Refining a minibinder against an archaeal HTH iclR-type protein

The target was an archaeal protein containing an iclR-type helix-turn-helix (HTH) domain.

Target sequence: MVNLFLDFLGDNPTTRLLEFLITGREFDYSLTDMAKNAGIGWSTIHRILPRLIKQKIVVETREIGRAKLFKLNQKNEEVKKLIELYDGLLAKQLEQIKEKNLLVAAK

Starting binder, 65 residues: MSEELIELLEELMELQEDYYGKIGYLMKNAPSNEEARARAERRLEKFIEIIDDTKEDVMEKLISQ

The site had two main parts: the target's long C-terminal helix, including L90, L94, I97, N101 and V104, and a helix and loop from E19 to Y29 that mixed aromatic and charged side chains. The binder laid two helices across both, with its ends near the target's C terminus and its connecting loop near target F27.

All structures were predicted, and every binding outcome was computed from the modelled interface, not measured. Each trial made replacements in the best binder so far, called the reference, which at first was the starting design.

1. The first trial combined L5F and D57E. Binder L5 rested on target V104, while D57 only grazed target N101. The variant ranked about level with the reference and was not kept. The larger F5 reached target N101, V104 and A105, but binder K61 lost its hydrogen bonds to the target backbone, so gains and losses may have cancelled.

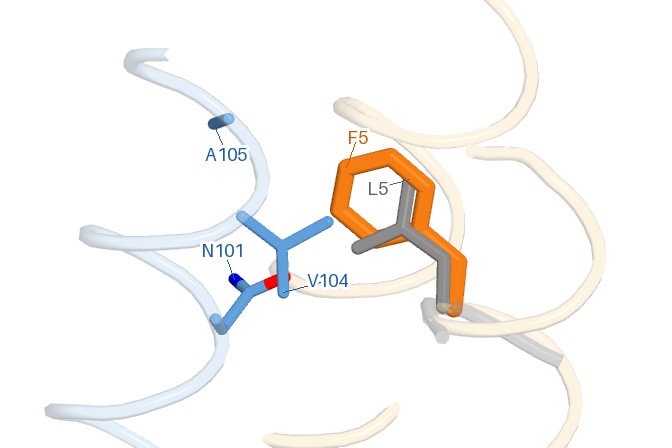
L5F beside target N101, V104 and A105, with the old side chain in gray, the new one in orange and target residues in blue. Dashes in these pictures mark polar contacts in a single prediction; the text follows the consensus of the predictions, so the two can differ.

2. K22Y replaced a lysine that formed a salt bridge with target E19 and lay against T23, and I50M changed a residue at the fringe of target L94 and K98. The pair was predicted to bind far worse. The binder could not be placed reliably, so its new contacts were unknown. Losing the positive charge opposite target E19 was a plausible cause.

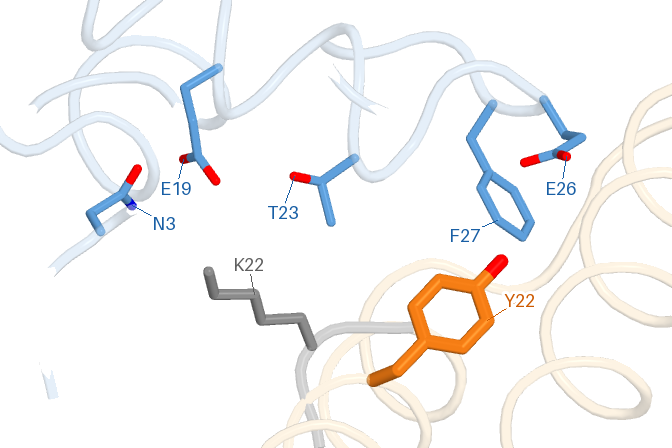
K22Y, with the variant laid onto the earlier design's pose, near target E19, T23, E26 and F27.

3. L12F and R37I altered one position in each binder helix, where L12 touched target I97 and R37 touched target F27. This design ranked far lower. I37 still met target F27, but F12 had no stable partner, and binder D18 came close to the like-charged target E19. The rigid ring may have fitted poorly where leucine had sat, though its effect was not isolated.

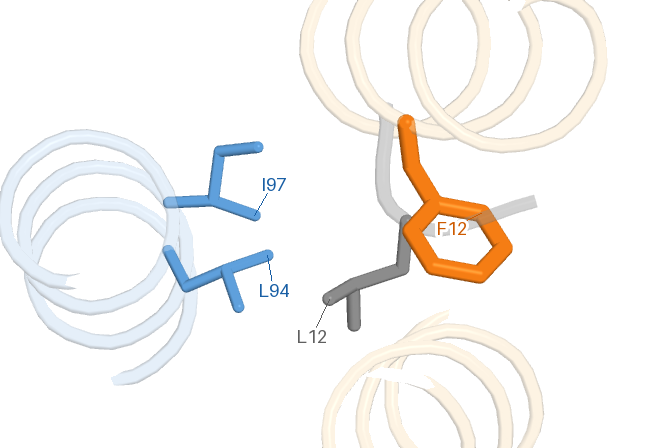
L12F with target L94 and I97.

4. Two tyrosines came in with L26Y and D57Y. Binder L26 sat among target F20, F27 and Y29, and D57 skimmed target N101. The replacements were expected to hurt binding greatly. Y26 hydrogen-bonded to target D33 but left F20, and Y57 settled on target N101 as binder K61 lost both its bonds to the target backbone. The bulky rings seemingly displaced more useful contacts than they made.

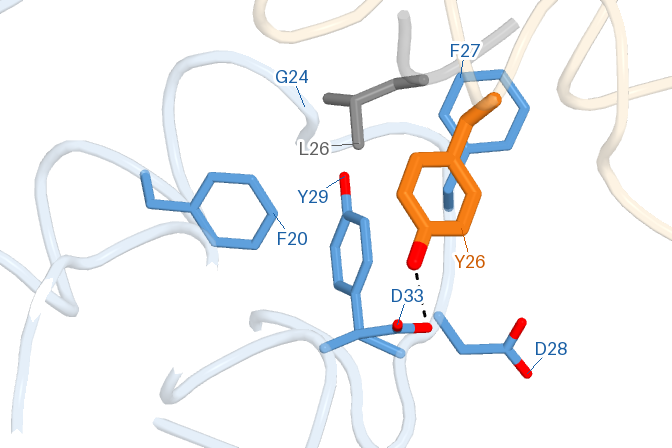
L26Y among target F20, F27, Y29 and D33.

5. D57N was paired with K61M. Binder D57 had little contact with the target, whereas K61 hydrogen-bonded to the backbone of target N101 and V104. Predicted binding was worse. N57 stayed peripheral, and M61 simply leaned on target A105. A methionine side chain cannot donate hydrogen bonds to backbone carbonyls, which probably contributed to the decline.

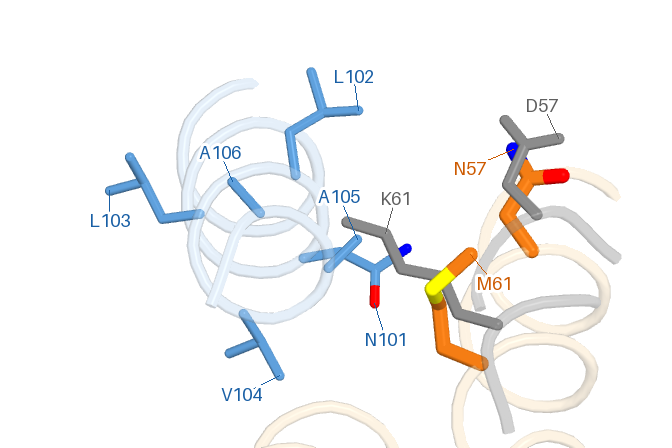
K61M and D57N along target residues N101 to A106.

6. M1F changed the binder's first residue, which brushed target V104 and A105, and L15F changed a leucine lying on target L94. The variant ranked lower. F1 remained marginal, while F15 spread over target L90, Q93 and L94, and the hydrogen bonds of binder K61 rearranged. These contacts did not clearly explain the result, a reminder that touching more residues need not mean fitting better.

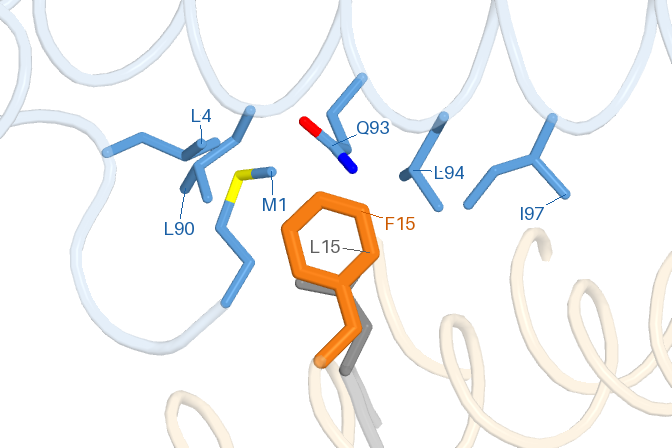
L15F near target L90, Q93, L94 and I97.

7. Next came L8Y and A36F. Binder L8 nestled among target I97, K100 and N101, and A36 faced target E26 and F27. The design was predicted to bind much worse, and no dependable model of the complex emerged. Tyrosine may have been too large or polar for the leucine's place, but the two replacements could not be judged separately.

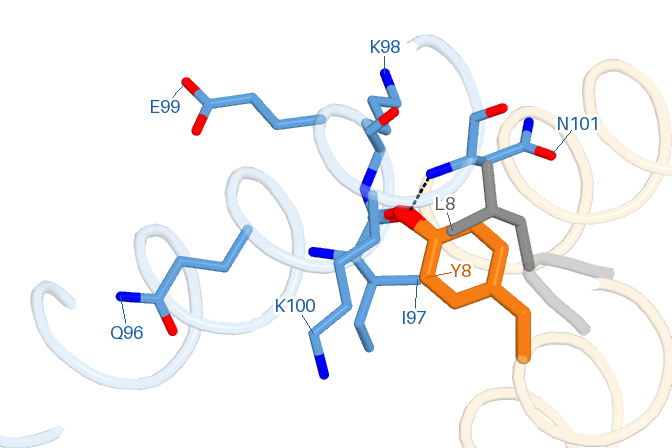
L8Y beside target I97, K100 and N101.

8. R43H, I51S and V58K all fell in the binder's second helix. R43 formed a salt bridge with target E26 and a hydrogen bond to the backbone of T23, while I51 covered target L94 and V58 met target N101. The trio ranked far below the reference, with no trustworthy binding arrangement. Removing a charge pair and two nonpolar contacts at once probably left this helix with too little support.

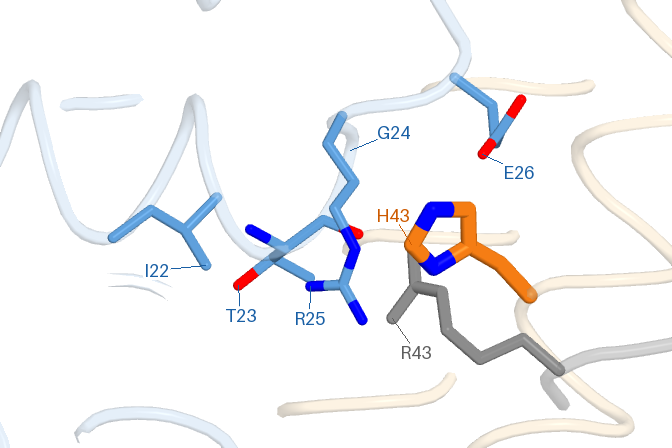
R43H with target T23, R25 and E26.

9. E4K reversed the charge of a residue lying on target V104, and R43F replaced the arginine that linked target E26 and the T23 backbone. Together they were expected to hurt binding severely. Again the binder's position was uncertain. Two large declines involving binder R43 suggested that its long, positive side chain mattered, although it was not changed alone in either.

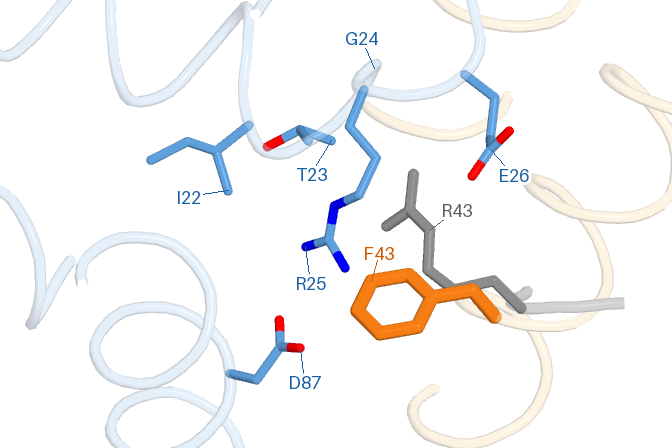
R43F near target T23, R25, E26 and D87.

10. This trial made M27F, P31K and V58T. Binder M27 lightly touched target F27, P31 rested on target L69, and V58 on target N101. The variant ranked lower. The new phenylalanine lay against target F27, but K31 found no lasting contact, T58 loosened from target N101, and binder L26 left target F20 and Y29. Losing proline's rigidity may have unsettled the loop and its neighbours.

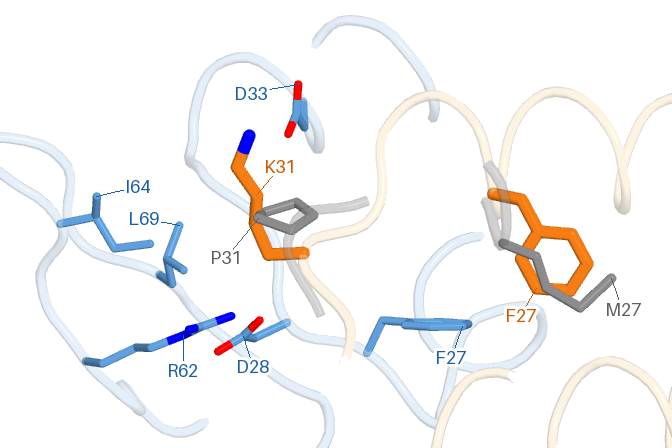
P31K and M27F with target F27, R62, I64 and L69.

11. I50M returned, now with T54V. Binder I50 hardly reached target L94 and K98, and T54 lay against K98. The design was predicted to bind better and became the reference. M50 made firm contact with target L94, and V54 touched both I97 and K98. Methionine's longer reach and the exchange of a hydroxyl for a methyl probably suited this largely nonpolar surface. The result also pointed to K22Y as the likelier problem in trial 2.

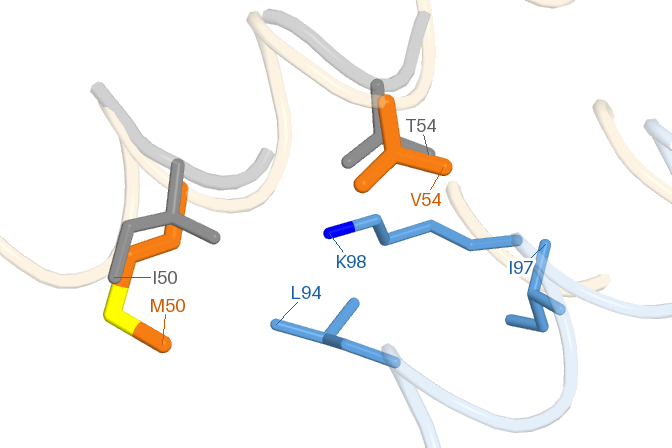
T54V and I50M facing target L94, I97 and K98.

12. A40R lengthened a small residue lying against target E26 and F27, and I51M changed one resting on target L94. The result ranked much lower than the new reference. Both positions kept their partners, and R40 even added a salt bridge with target E26, so the contacts did not explain the drop. Confining two more flexible side chains may have carried a cost.

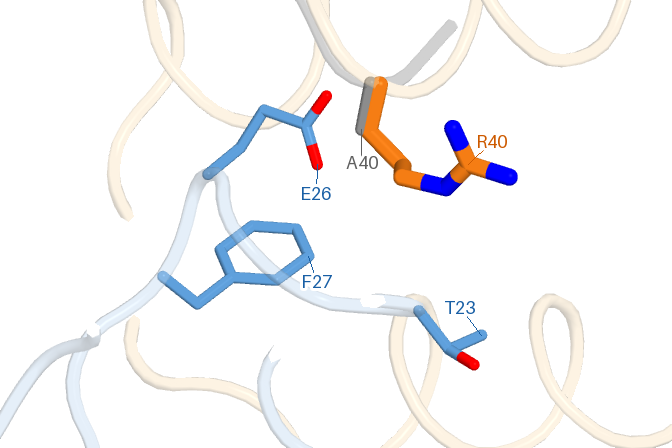
A40R beside target T23, E26 and F27.

13. D57T and K61L revisited the end of the second helix, where D57 grazed target N101 and K61 hydrogen-bonded to its backbone. The pair was expected to hurt binding. T57 added little, and L61 lay on target V104 and A105 without the hydrogen bond. As in trial 5, nonpolar contact appeared to be a poor substitute for lysine's amino group.

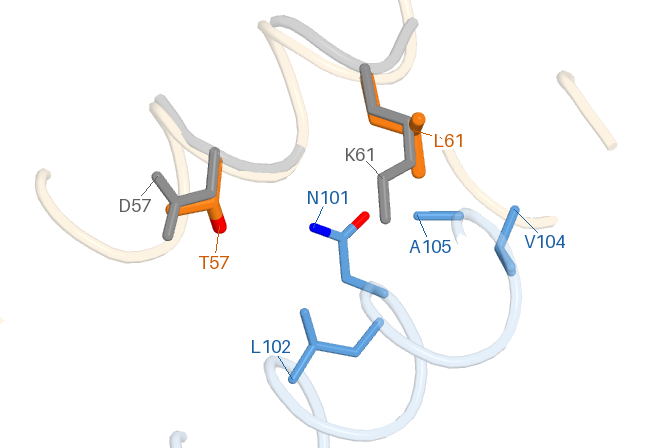
K61L and D57T with target N101, L102, V104 and A105.

14. S32N and D57E changed two peripheral residues, which just reached target R62 and N101 respectively. The variant ranked higher, and both replacements were carried forward. N32 remained marginal, but E57 made a backbone-mediated hydrogen bond with target N101. Elsewhere, binder F47 met target D87, and binder L15 moved from target L94 to L4. Since D57E had brought no gain alongside L5F in trial 1, any benefit from it probably depended on the surrounding sequence.

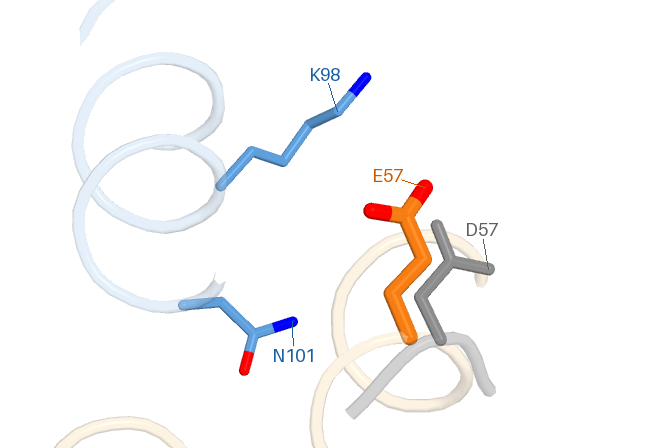
D57E near target K98 and N101.

15. Y20R, A30S and A36Y were made together. Binder Y20 had no consistent target contact, A30 touched target F27, and A36 touched target E26 and F27. The set was expected to help binding and gave the next reference. R20 also lacked a steady partner, S30 hydrogen-bonded to target Y29, and Y36 lay on target E26 and F27. Binder K22 and Y25 gained hydrogen bonds to target Y86 and N37 respectively. The added polar contacts and broader aromatic surface were plausible reasons, though no single replacement could take the credit.

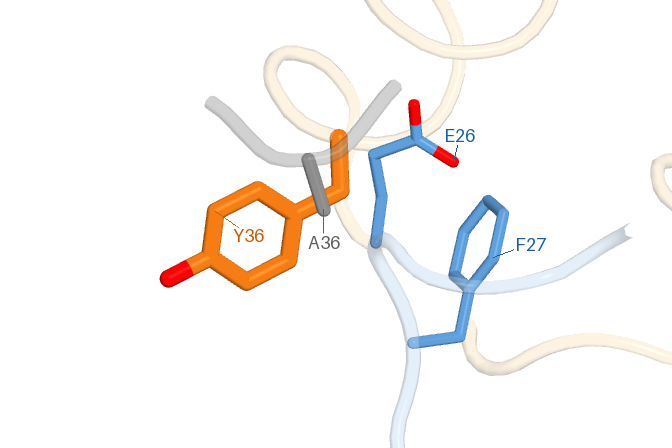
A36Y with target E26 and F27.

16. L15E and V58L were tried next. Binder L15 now sat against target V2, L4 and L90, and V58 against target N101. The design was predicted to bind far worse. E15 kept target L90 and hydrogen-bonded to Q93 but lost V2 and L4, while L58 stayed on target N101. One hydrogen bond was unlikely to repay the cost of putting a charge into a hydrophobic cluster.

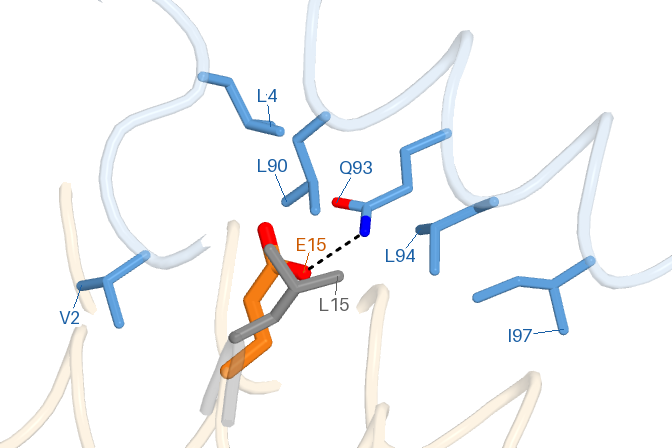
L15E among target V2, L4, L90 and Q93.

17. Y25N and A40G shortened two side chains. Binder Y25 lay on target F20 and hydrogen-bonded to both the side chain and backbone of N37, while A40 touched target E26 and F27. The variant ranked lower. N25 held no regular contact and G40 scarcely reached target E26. Binder N29 picked up a hydrogen bond to target N37, apparently too little to make up for the lost packing. Glycine may also have weakened the helix.

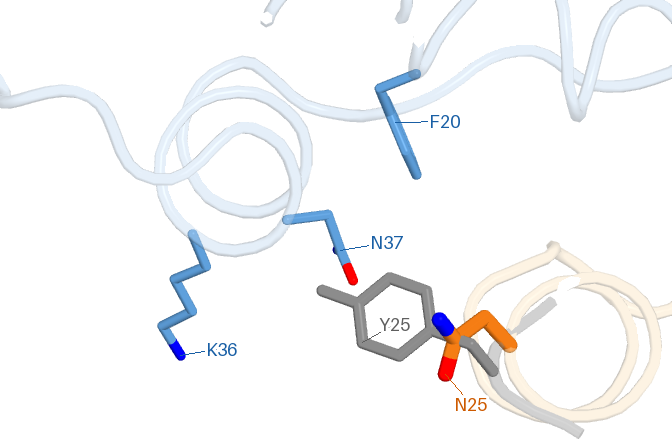
Y25N beside target F20, K36 and N37.

18. L26H replaced a leucine that by now rested on target T23 and G24, and V58A trimmed the valine on target N101. Predicted binding was worse. H26 hydrogen-bonded to target T23 and Y29 and to the backbone of F20 and G24, but A58 lost contact, and binder L5, E11 and L15 each gave up an interaction with the target's long helix. Those scattered losses may have outweighed the local gains.

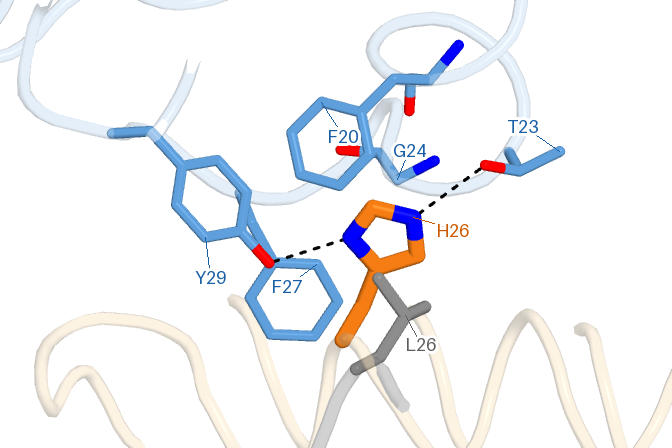
L26H with target F20, T23, G24, F27 and Y29.

19. L5E and E11D both lay in the binder's first helix. L5 touched target V104, while E11 hydrogen-bonded to target Q93 and leaned on I97. The replacements were expected to hurt binding. E5 still met target V104, but D11 lost the hydrogen bond, and binder L8 and K61 also lost interactions. Aspartate, one carbon shorter than glutamate, probably could not reach target Q93.

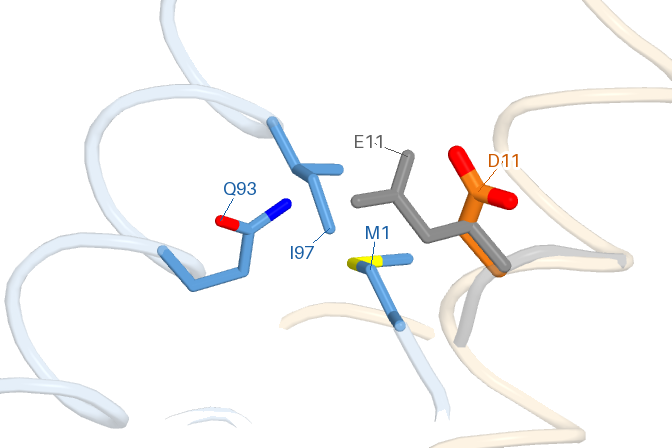
E11D near target M1, Q93 and I97.

The best design was the one from trial 15, carrying Y20R, A30S, S32N, A36Y, I50M, T54V and D57E. It ranked far higher than the start, and its interface was predicted with confidence.

Final binder: MSEELIELLEELMELQEDYRGKIGYLMKNSPNNEEYRARAERRLEKFIEMIDDVKEEVMEKLISQ

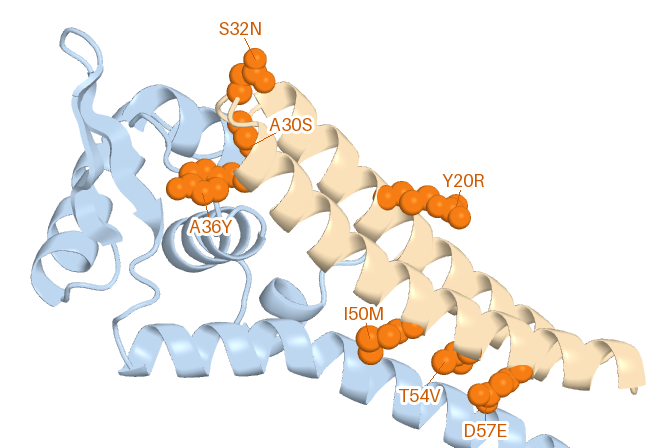
The whole final complex, with the target in pale blue, the binder in pale orange and side chains that differ from the start as orange spheres.

Along the target's long helix and nearby N terminus, the predictions favored nonpolar, non-aromatic side chains: binder L8 and L12 on target I97, L15 against target V2, L4 and L90, M50, I51 and V54 around target L94, and V58 on target N101. Long polar residues bordered this strip, with binder E11 hydrogen-bonding to target Q93, and E57 and K61 to target N101.

At the other patch, the predictions favored positive binder residues, K22 and R43, opposite target E19 and E26. They also favored binder Y25 across target F20 and N37, a leucine at binder position 26, and a compact group of binder S30, P31, Y36 and A40 around target F27, with the serine hydrogen-bonding to target Y29.

Because replacements always came in groups, these preferences were inferences. The predictions argued against removing the two salt bridges, making binder position 61 nonpolar, putting a charge at 15, placing aromatic rings at 8, 12, 15 or 26, shortening 11 or 25, or replacing A40 or V58. Above all, they favored new contacts that left both parts of the site engaged.